Student: The target is a DUF2949 domain-containing protein from Cyanophyceae: MTTQARLIEYLEQDMGLSKHAIAMAVRQAGALPNLLPIALWQYGLITADQLNQILDWLEALQPSQSLI

The starting antibody Fv, numbered sequentially along each chain, is: VH: EVKLLESGGGLVKPGGSLKLSCTASGILFQFRKYSWVRQIPEKRLEWVASIDVESNAYYPDSVAGRFTISRDNVRNILYLQMSSLRSEDTALYYCARGTLGAYWGQGTLVTVSS VL: DIVMTQAAFSNPVTLGTSASISCRSTKSLLLSNGSNSLYWYLQKPGQSPQLLIYQGTNRASGVPNRFSSSGSGTDFTLRISRVEAEDVGVYYCAQKLGSSRTFGGGTKLEIK

Structure prediction before any mutation:
Amino acid sequence: MTTQARLIEYLEQDMGLSKHAIAMAVRQAGALPNLLPIALWQYGLITADQLNQILDWLEALQPSQSLI
Amino acid sequence: EVKLLESGGGLVKPGGSLKLSCTASGILFQFRKYSWVRQIPEKRLEWVASIDVESNAYYPDSVAGRFTISRDNVRNILYLQMSSLRSEDTALYYCARGTLGAYWGQGTLVTVSS
Amino acid sequence: DIVMTQAAFSNPVTLGTSASISCRSTKSLLLSNGSNSLYWYLQKPGQSPQLLIYQGTNRASGVPNRFSSSGSGTDFTLRISRVEAEDVGVYYCAQKLGSSRTFGGGTKLEIK
């Protein structure tokens, strides 16, 4: 399972984001996992606290060399 | 790689002030939350400040009113301004990315002593 | 304030056997999604803390599966199977419920 697929699952299941919000952010962020939560925050779809939670989660999951 | 490096620690007398810096390598500094955590020698870790992506600052009661966290998103530097220092503030001060995340610096030692 | 309590020392263990480290909080760390806002760190001698377990039971990247965390609510246990010499250090639990953050006092892993 790709990192982006795991991130999308986390966003839906653990953070409670709608499939429509996620799909919109994916169109803006492309395939880079770190850019997806930033796009969500920039469009006002998540709070600053949620942005930090998502990025902390992603950081704990990924090998350090895969961060941009 | 993400690398965090603290500086600015030293010896200061009670009631004095000191400003710590943390330089952050890597990208996305402006989009991340940062924290300061201190470790009293041979004792527990204690969170002392966080700053979020919108520059909102958070502190525990033990340092509120005495410490100020700030960030420079152009230079990728995190700061901790400490004032009204007490002997119990003696500790190794780490910067960390996120709230309790995976990346911590090596720490800078602050000693508050007469 | 949420107080996190740990014993200062683990029961001494022989290399290759299991160790358990307990952590208790004064308030439930259980989140609405069923996970706990519980974190474990290892601080090896002379090093900064390193994240082992995040948000309940999830192992951080690069952490061997011989590390596991169990428990819910207020009582948690970190289990280390097949203890190795490099596992020596102080283990901290922590919570990040809401905007508050507190650490346990740390438990030193002792090897016979």

Tutor: Every structure and outcome here is computed, and no binding has been measured.

Student: The first variant combines heavy I27→N, G98→W and Y103→K. Heavy I27 packs on the target's I68, heavy G98 grazes its N52 and D56, and heavy Y103 rests on its E59. Is this a predicted improvement?

Tutor: No, it's a step backward. No reliable pose emerges, and no single mutation can be blamed. The starting design remains the baseline.

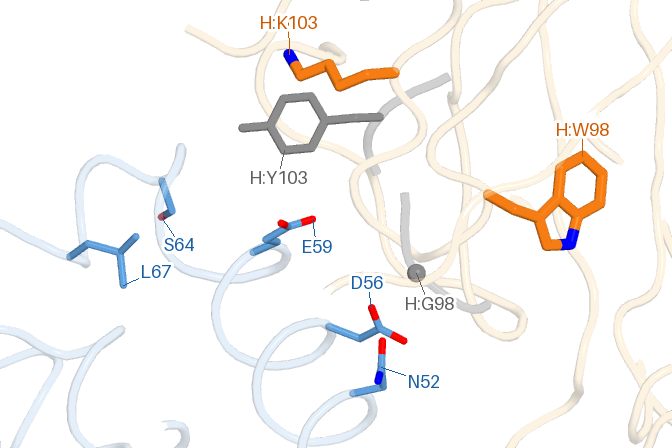
Heavy Y103→K and G98→W near target N52, D56 and E59, with old side chains gray, new ones orange and target residues blue. Here and below, any dashes link polar atoms that lie close in one sampled model; the text goes by what most predictions agree on, which may be fewer bonds.

Student: Heavy I27→Q alone replaces that CDR-H1 contact with target I68. Is modelled binding tighter or looser?

Tutor: Tighter, so this becomes the baseline. The glutamine has no steady contact, but heavy R32 gains a hydrogen bond to target N52 and heavy R97 packs on target E59. A polar residue may suit this edge and let the loop settle differently.

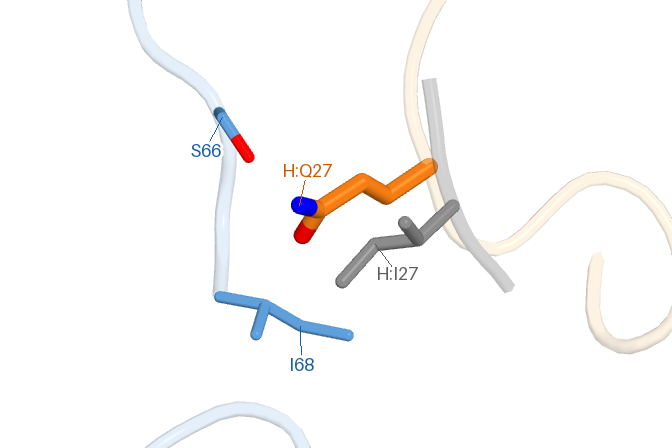
Heavy I27→Q beside target S66 and I68.

Student: Heavy D52, in CDR-H2, lies near the like-charged target D49. Does the prediction for D52→S come out better, worse or tied?

Tutor: Worse. The serine makes no lasting contact. Heavy K33 gains a backbone hydrogen bond to target N52, while light S61 leaves target P63. Removing a repulsion ought to help, so the contacts don't really explain this.

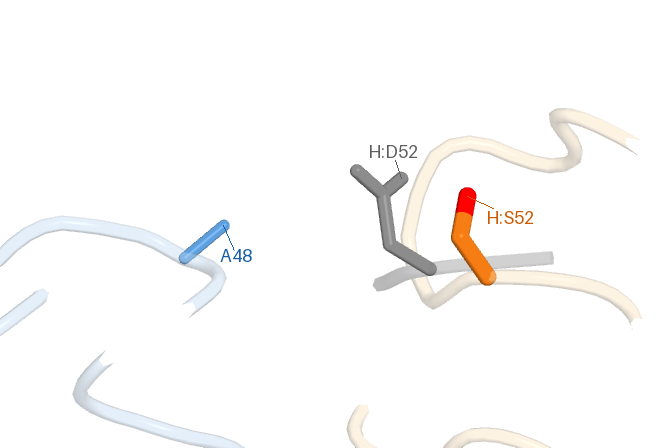
Heavy D52→S near target A48.

Student: Heavy R32 hydrogen-bonds to target N52, packs on L55 and forms salt bridges with D56 and E59. Is R32→K expected to outperform the baseline?

Tutor: No, it underperforms badly, with no dependable pose. Lysine keeps the charge, so the site probably needs arginine's broad guanidinium group, which can engage several partners at once.

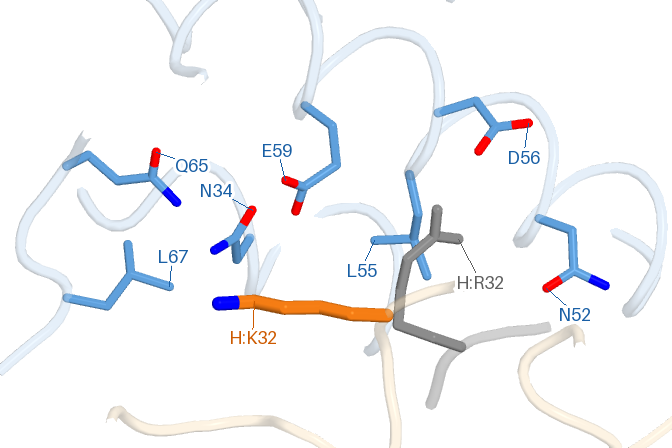
Heavy R32→K amid target N52, L55, D56 and E59.

Student: Heavy F31 packs on target I38 and W41. Is F31→L tolerated?

Tutor: No, predicted affinity falls sharply. Leucine still touches both and adds a backbone hydrogen bond to target N52, but heavy L28 loses target N34, and heavy V53 loses target W41 and A48. The larger ring may keep the surrounding packing in register.

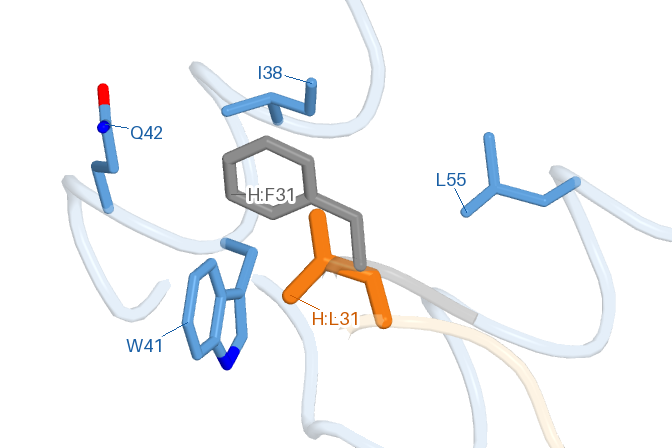
Heavy F31→L against target I38 and W41.

Student: Next come heavy K33→Y and light Y54→V. The lysine packs on target N52, and the framework tyrosine on target W57 and A60. Is the pair affinity-enhancing, affinity-reducing or neutral?

Tutor: Affinity-enhancing in the model, and both are carried forward. Heavy Y33 packs on target A48 and N52 and hydrogen-bonds to D49, while light V54 only brushes its predecessor's partners. The new tyrosine's reach could help, but the credit can't be divided.

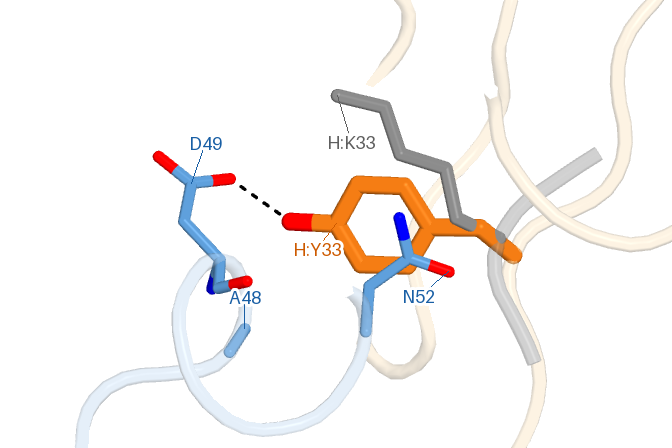
Heavy K33→Y with target A48, D49 and N52.

Student: Heavy A102, in CDR-H3, just reaches target E59 and A60. Does A102→I improve on the new baseline?

Tutor: No, it's predicted to be on par, and isn't kept. Isoleucine packs on target D56, E59 and A60, but heavy Y33 loses its bond to target D49, and light K96 its salt bridge with target D56. Gains and losses may cancel.

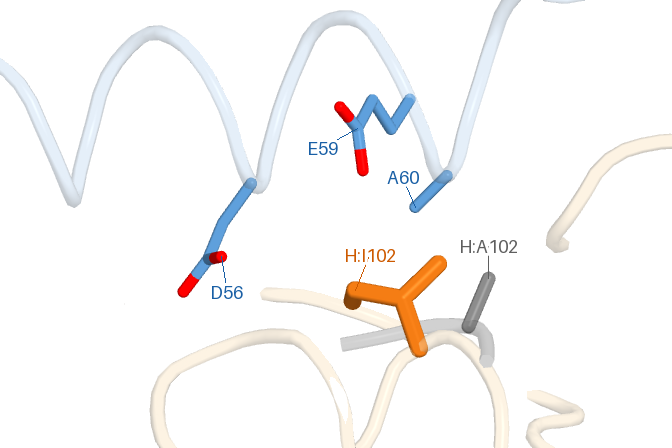
Heavy A102→I facing target D56, E59 and A60.

Student: Take heavy R32→Q with E54→K. The arginine engages target N52, L55, D56 and E59, and the glutamate packs on target W41. Tighter or looser?

Tutor: Much looser, by prediction. Heavy K54 still lies on the tryptophan, but heavy Q32 retains only a hydrogen bond to target E59. The lost salt bridges are the likely cause, though this variant doesn't isolate them.

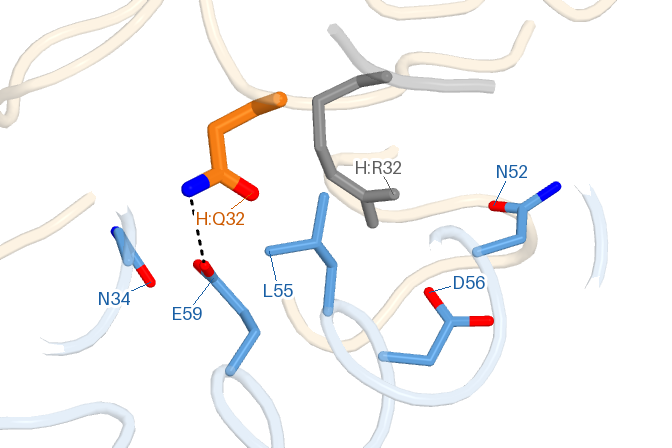
Heavy R32→Q among target N52, L55, D56 and E59.

Student: Heavy L28 packs on target N34 and I38, and light V54 skims target W57 and A60. How would you tag L28→N with V54→Y?

Tutor: Far worse, as modelled. The restored tyrosine packs on its old partners, but heavy N28 hardly reaches target N34 and leaves I38. Losing hydrophobic cover there is plausibly costly, though undoing the light mutation may contribute.

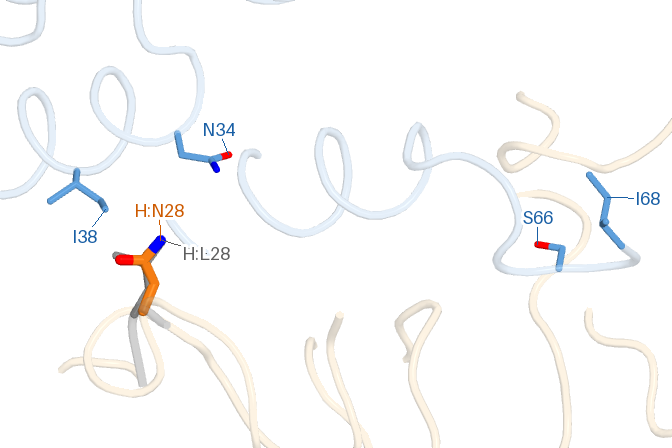
Heavy L28→N near target N34 and I38.

Student: Now heavy Q27→I and V53→T join light V54→Y. Heavy Q27 grazes target I68, heavy V53 packs on target W41 and L51, and light V54 brushes target W57 and A60. Does this beat the baseline?

Tutor: No, it's predicted to do far worse, and its pose is uncertain. Threonine brings a hydroxyl to a hydrophobic patch, but both reversions are also suspects.

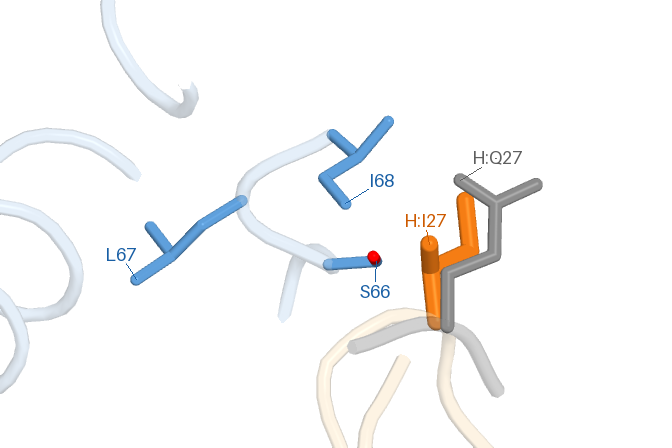
Heavy Q27→I alongside target S66, L67 and I68.

Student: Are heavy L28→R, heavy R32→I and light S61→T tolerated together? The leucine covers target N34 and I38, and the arginine holds target N52, L55, D56 and E59. The serine shares a backbone hydrogen bond with target A60 and packs on L61 and P63.

Tutor: No, much of the expected affinity is lost, and no trustworthy pose remains. Putting charge on a hydrophobic patch and removing it from an acidic one could both hurt. The threonine's effect is unknown.

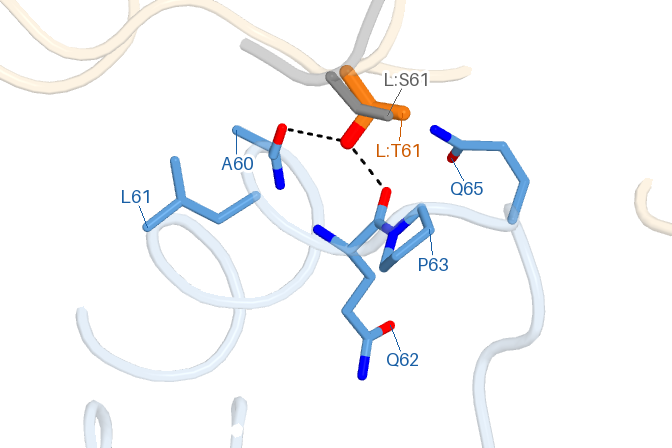
Light S61→T by target A60, L61, Q62 and P63.

Student: How does heavy Q27→I classify by itself, given the glutamine's faint contact with target I68?

Tutor: Affinity-reducing, by prediction. Isoleucine only skims target L67 and I68, while heavy R32 and Y33 lose their hydrogen bonds to target N52 and D49. Glutamine has now won in both settings, probably through indirect effects on CDR-H1.

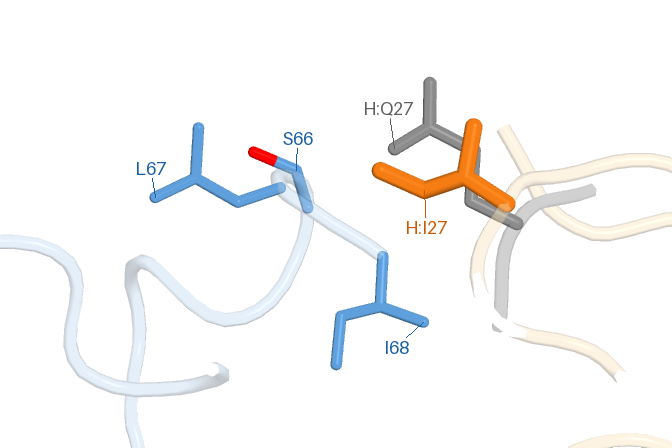
Heavy Q27→I next to target S66, L67 and I68.

Student: Heavy F31 sits on target I38 and W41, and heavy G101 barely meets target D56. Is F31→L with G101→D an improvement?

Tutor: No, it's a predicted step backward. Leucine trades target I38 for L51, the aspartate finds no steady partner, and heavy V53 and E54 both leave target W41. Again, losing the ring seems to unsettle its neighbors.

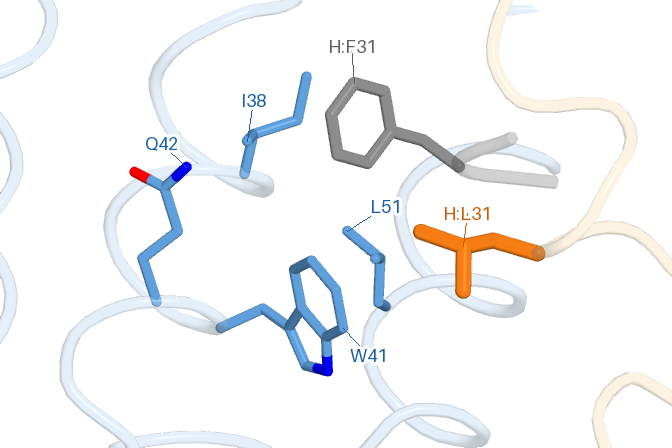
Heavy F31→L among target I38, W41 and L51.

Student: Heavy L28→F enlarges the residue on target N34 and I38. Does it bind more tightly or loosely?

Tutor: Neither; computed affinity about matches the baseline, which stays. Phenylalanine keeps both contacts and adds target L35 and L67, while heavy E54 loses target W41. There seems to be room for more hydrophobic bulk, but no reward.

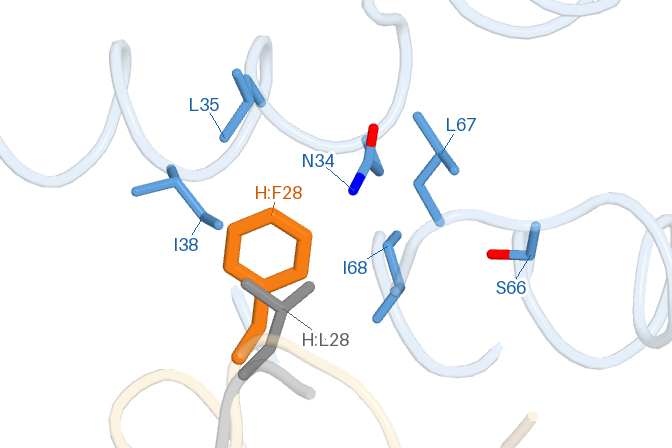
Heavy L28→F with target N34, L35, I38 and L67.

Student: Heavy E54 leans on target W41. Is E54→L better, worse or a tie?

Tutor: A predicted tie, so glutamate stays. Leucine packs on the same tryptophan, and heavy V53 loses target L51. The charge at heavy 54 appears dispensable.

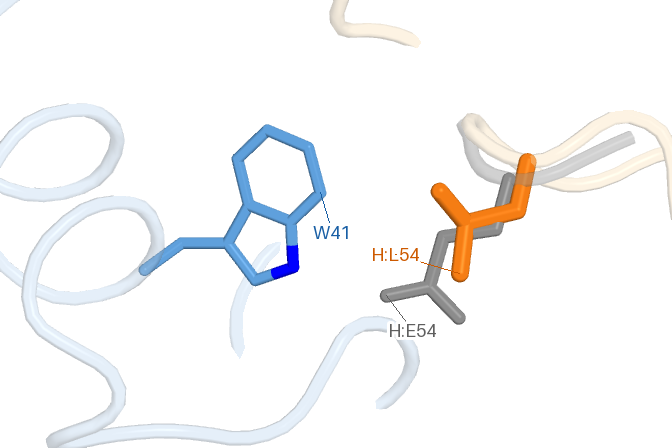
Heavy E54→L against target W41.

Student: Consider heavy Y33→V, heavy R97→A and light K96→W. The tyrosine contacts target A48, D49 and N52, while the arginine and lysine form salt bridges with target E59 and D56, respectively. Does this outperform the baseline?

Tutor: No, the model puts it far behind and can't place it reliably. Stripping positive charges from opposite the acidic helix is a likely reason, though individual costs are unknown.

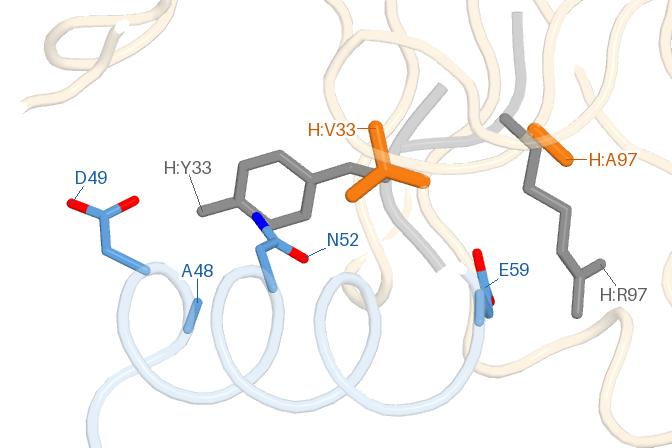
Heavy Y33→V and R97→A near target A48, D49, N52 and E59.

Student: What about heavy Y33→K, L100→Y and A102→I? The tyrosine engages target A48, D49 and N52, the leucine has no steady contact, and the alanine grazes target E59 and A60. Are they tolerated?

Tutor: Yes, and predicted affinity even improves, making this the baseline. The pose shifts. Heavy Y100 packs on target D56 and A60, heavy I102 on those and E59, and heavy K33 meets target N52 through packing and a backbone hydrogen bond. Heavy L28 trades target I38 for L55, and heavy V53 leaves target W41 and L51. A fuller CDR-H3 may cover the helix better, but isoleucine alone only tied, so the credit stays with the combination.

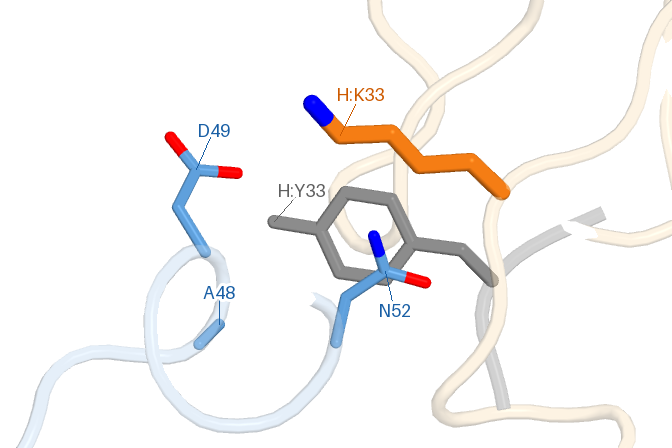
Heavy Y33→K beside target A48, D49 and N52.

Student: Heavy Y103 packs on target E59, and light A60 brushes target A60 and L61. How do you classify heavy Y103→L with light A60→S?

Tutor: Affinity-reducing in the prediction. Light S60 hydrogen-bonds to the backbone of target A60, but heavy L103 scarcely touches target E59, and heavy R32 loses its hydrogen bonds to target N52. The new bond apparently can't offset these losses, and either mutation could be responsible.

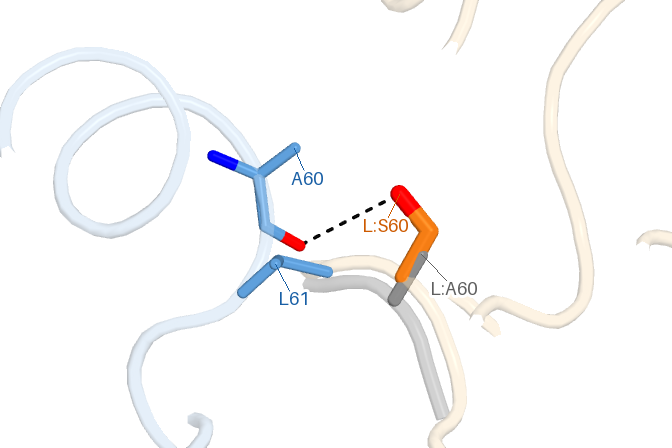
Light A60→S near target A60 and L61.

Student: Which design comes out best, and what does this target want?

Tutor: The best carries heavy I27→Q, L100→Y and A102→I with light Y54→V. It has a confident modelled interface and is predicted to bind far better than the start: VH: EVKLLESGGGLVKPGGSLKLSCTASGQLFQFRKYSWVRQIPEKRLEWVASIDVESNAYYPDSVAGRFTISRDNVRNILYLQMSSLRSEDTALYYCARGTYGIYWGQGTLVTVSS VL: DIVMTQAAFSNPVTLGTSASISCRSTKSLLLSNGSNSLYWYLQKPGQSPQLLIVQGTNRASGVPNRFSSSGSGTDFTLRISRVEAEDVGVYYCAQKLGSSRTFGGGTKLEIK

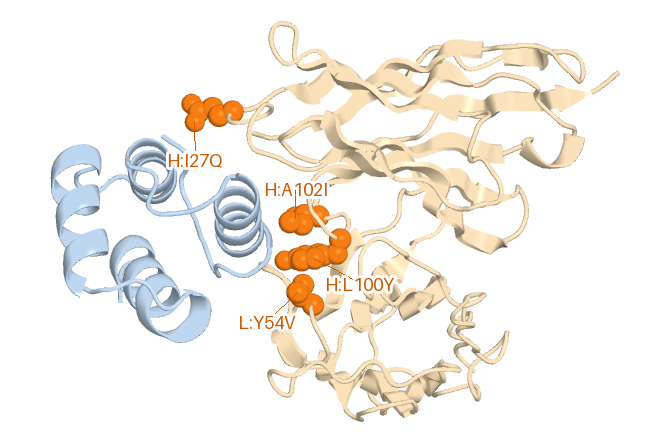
The final complex, with the target pale blue, the binder pale orange and side chains that differ from the start as orange spheres.

Tutor: The predictions favor positive charge facing the target's acidic D56 and E59, above all arginine at heavy 32, which also holds target N52. Heavy R97 adds a salt bridge to target E59, and heavy T99 hydrogen-bonds to target N52 and D56.

For the hydrophobic surface around target I38, W41, L51 and L55, they favor phenylalanine at heavy 31 and leucine or phenylalanine at heavy 28. Heavy Y100, I102 and Y103 together cover target D56, E59 and A60, while light S61 bonds to the target's backbone nearby. Glutamine suits heavy 27, heavy 33 can be lysine or tyrosine depending on context, and heavy 54 accepts glutamate or leucine.

They argue against replacing heavy R32, even with lysine, shrinking heavy F31, or swapping heavy D52 for serine, and less certainly against a polar residue at heavy 28. Extra contacts alone aren't favored, since they can come at the cost of others.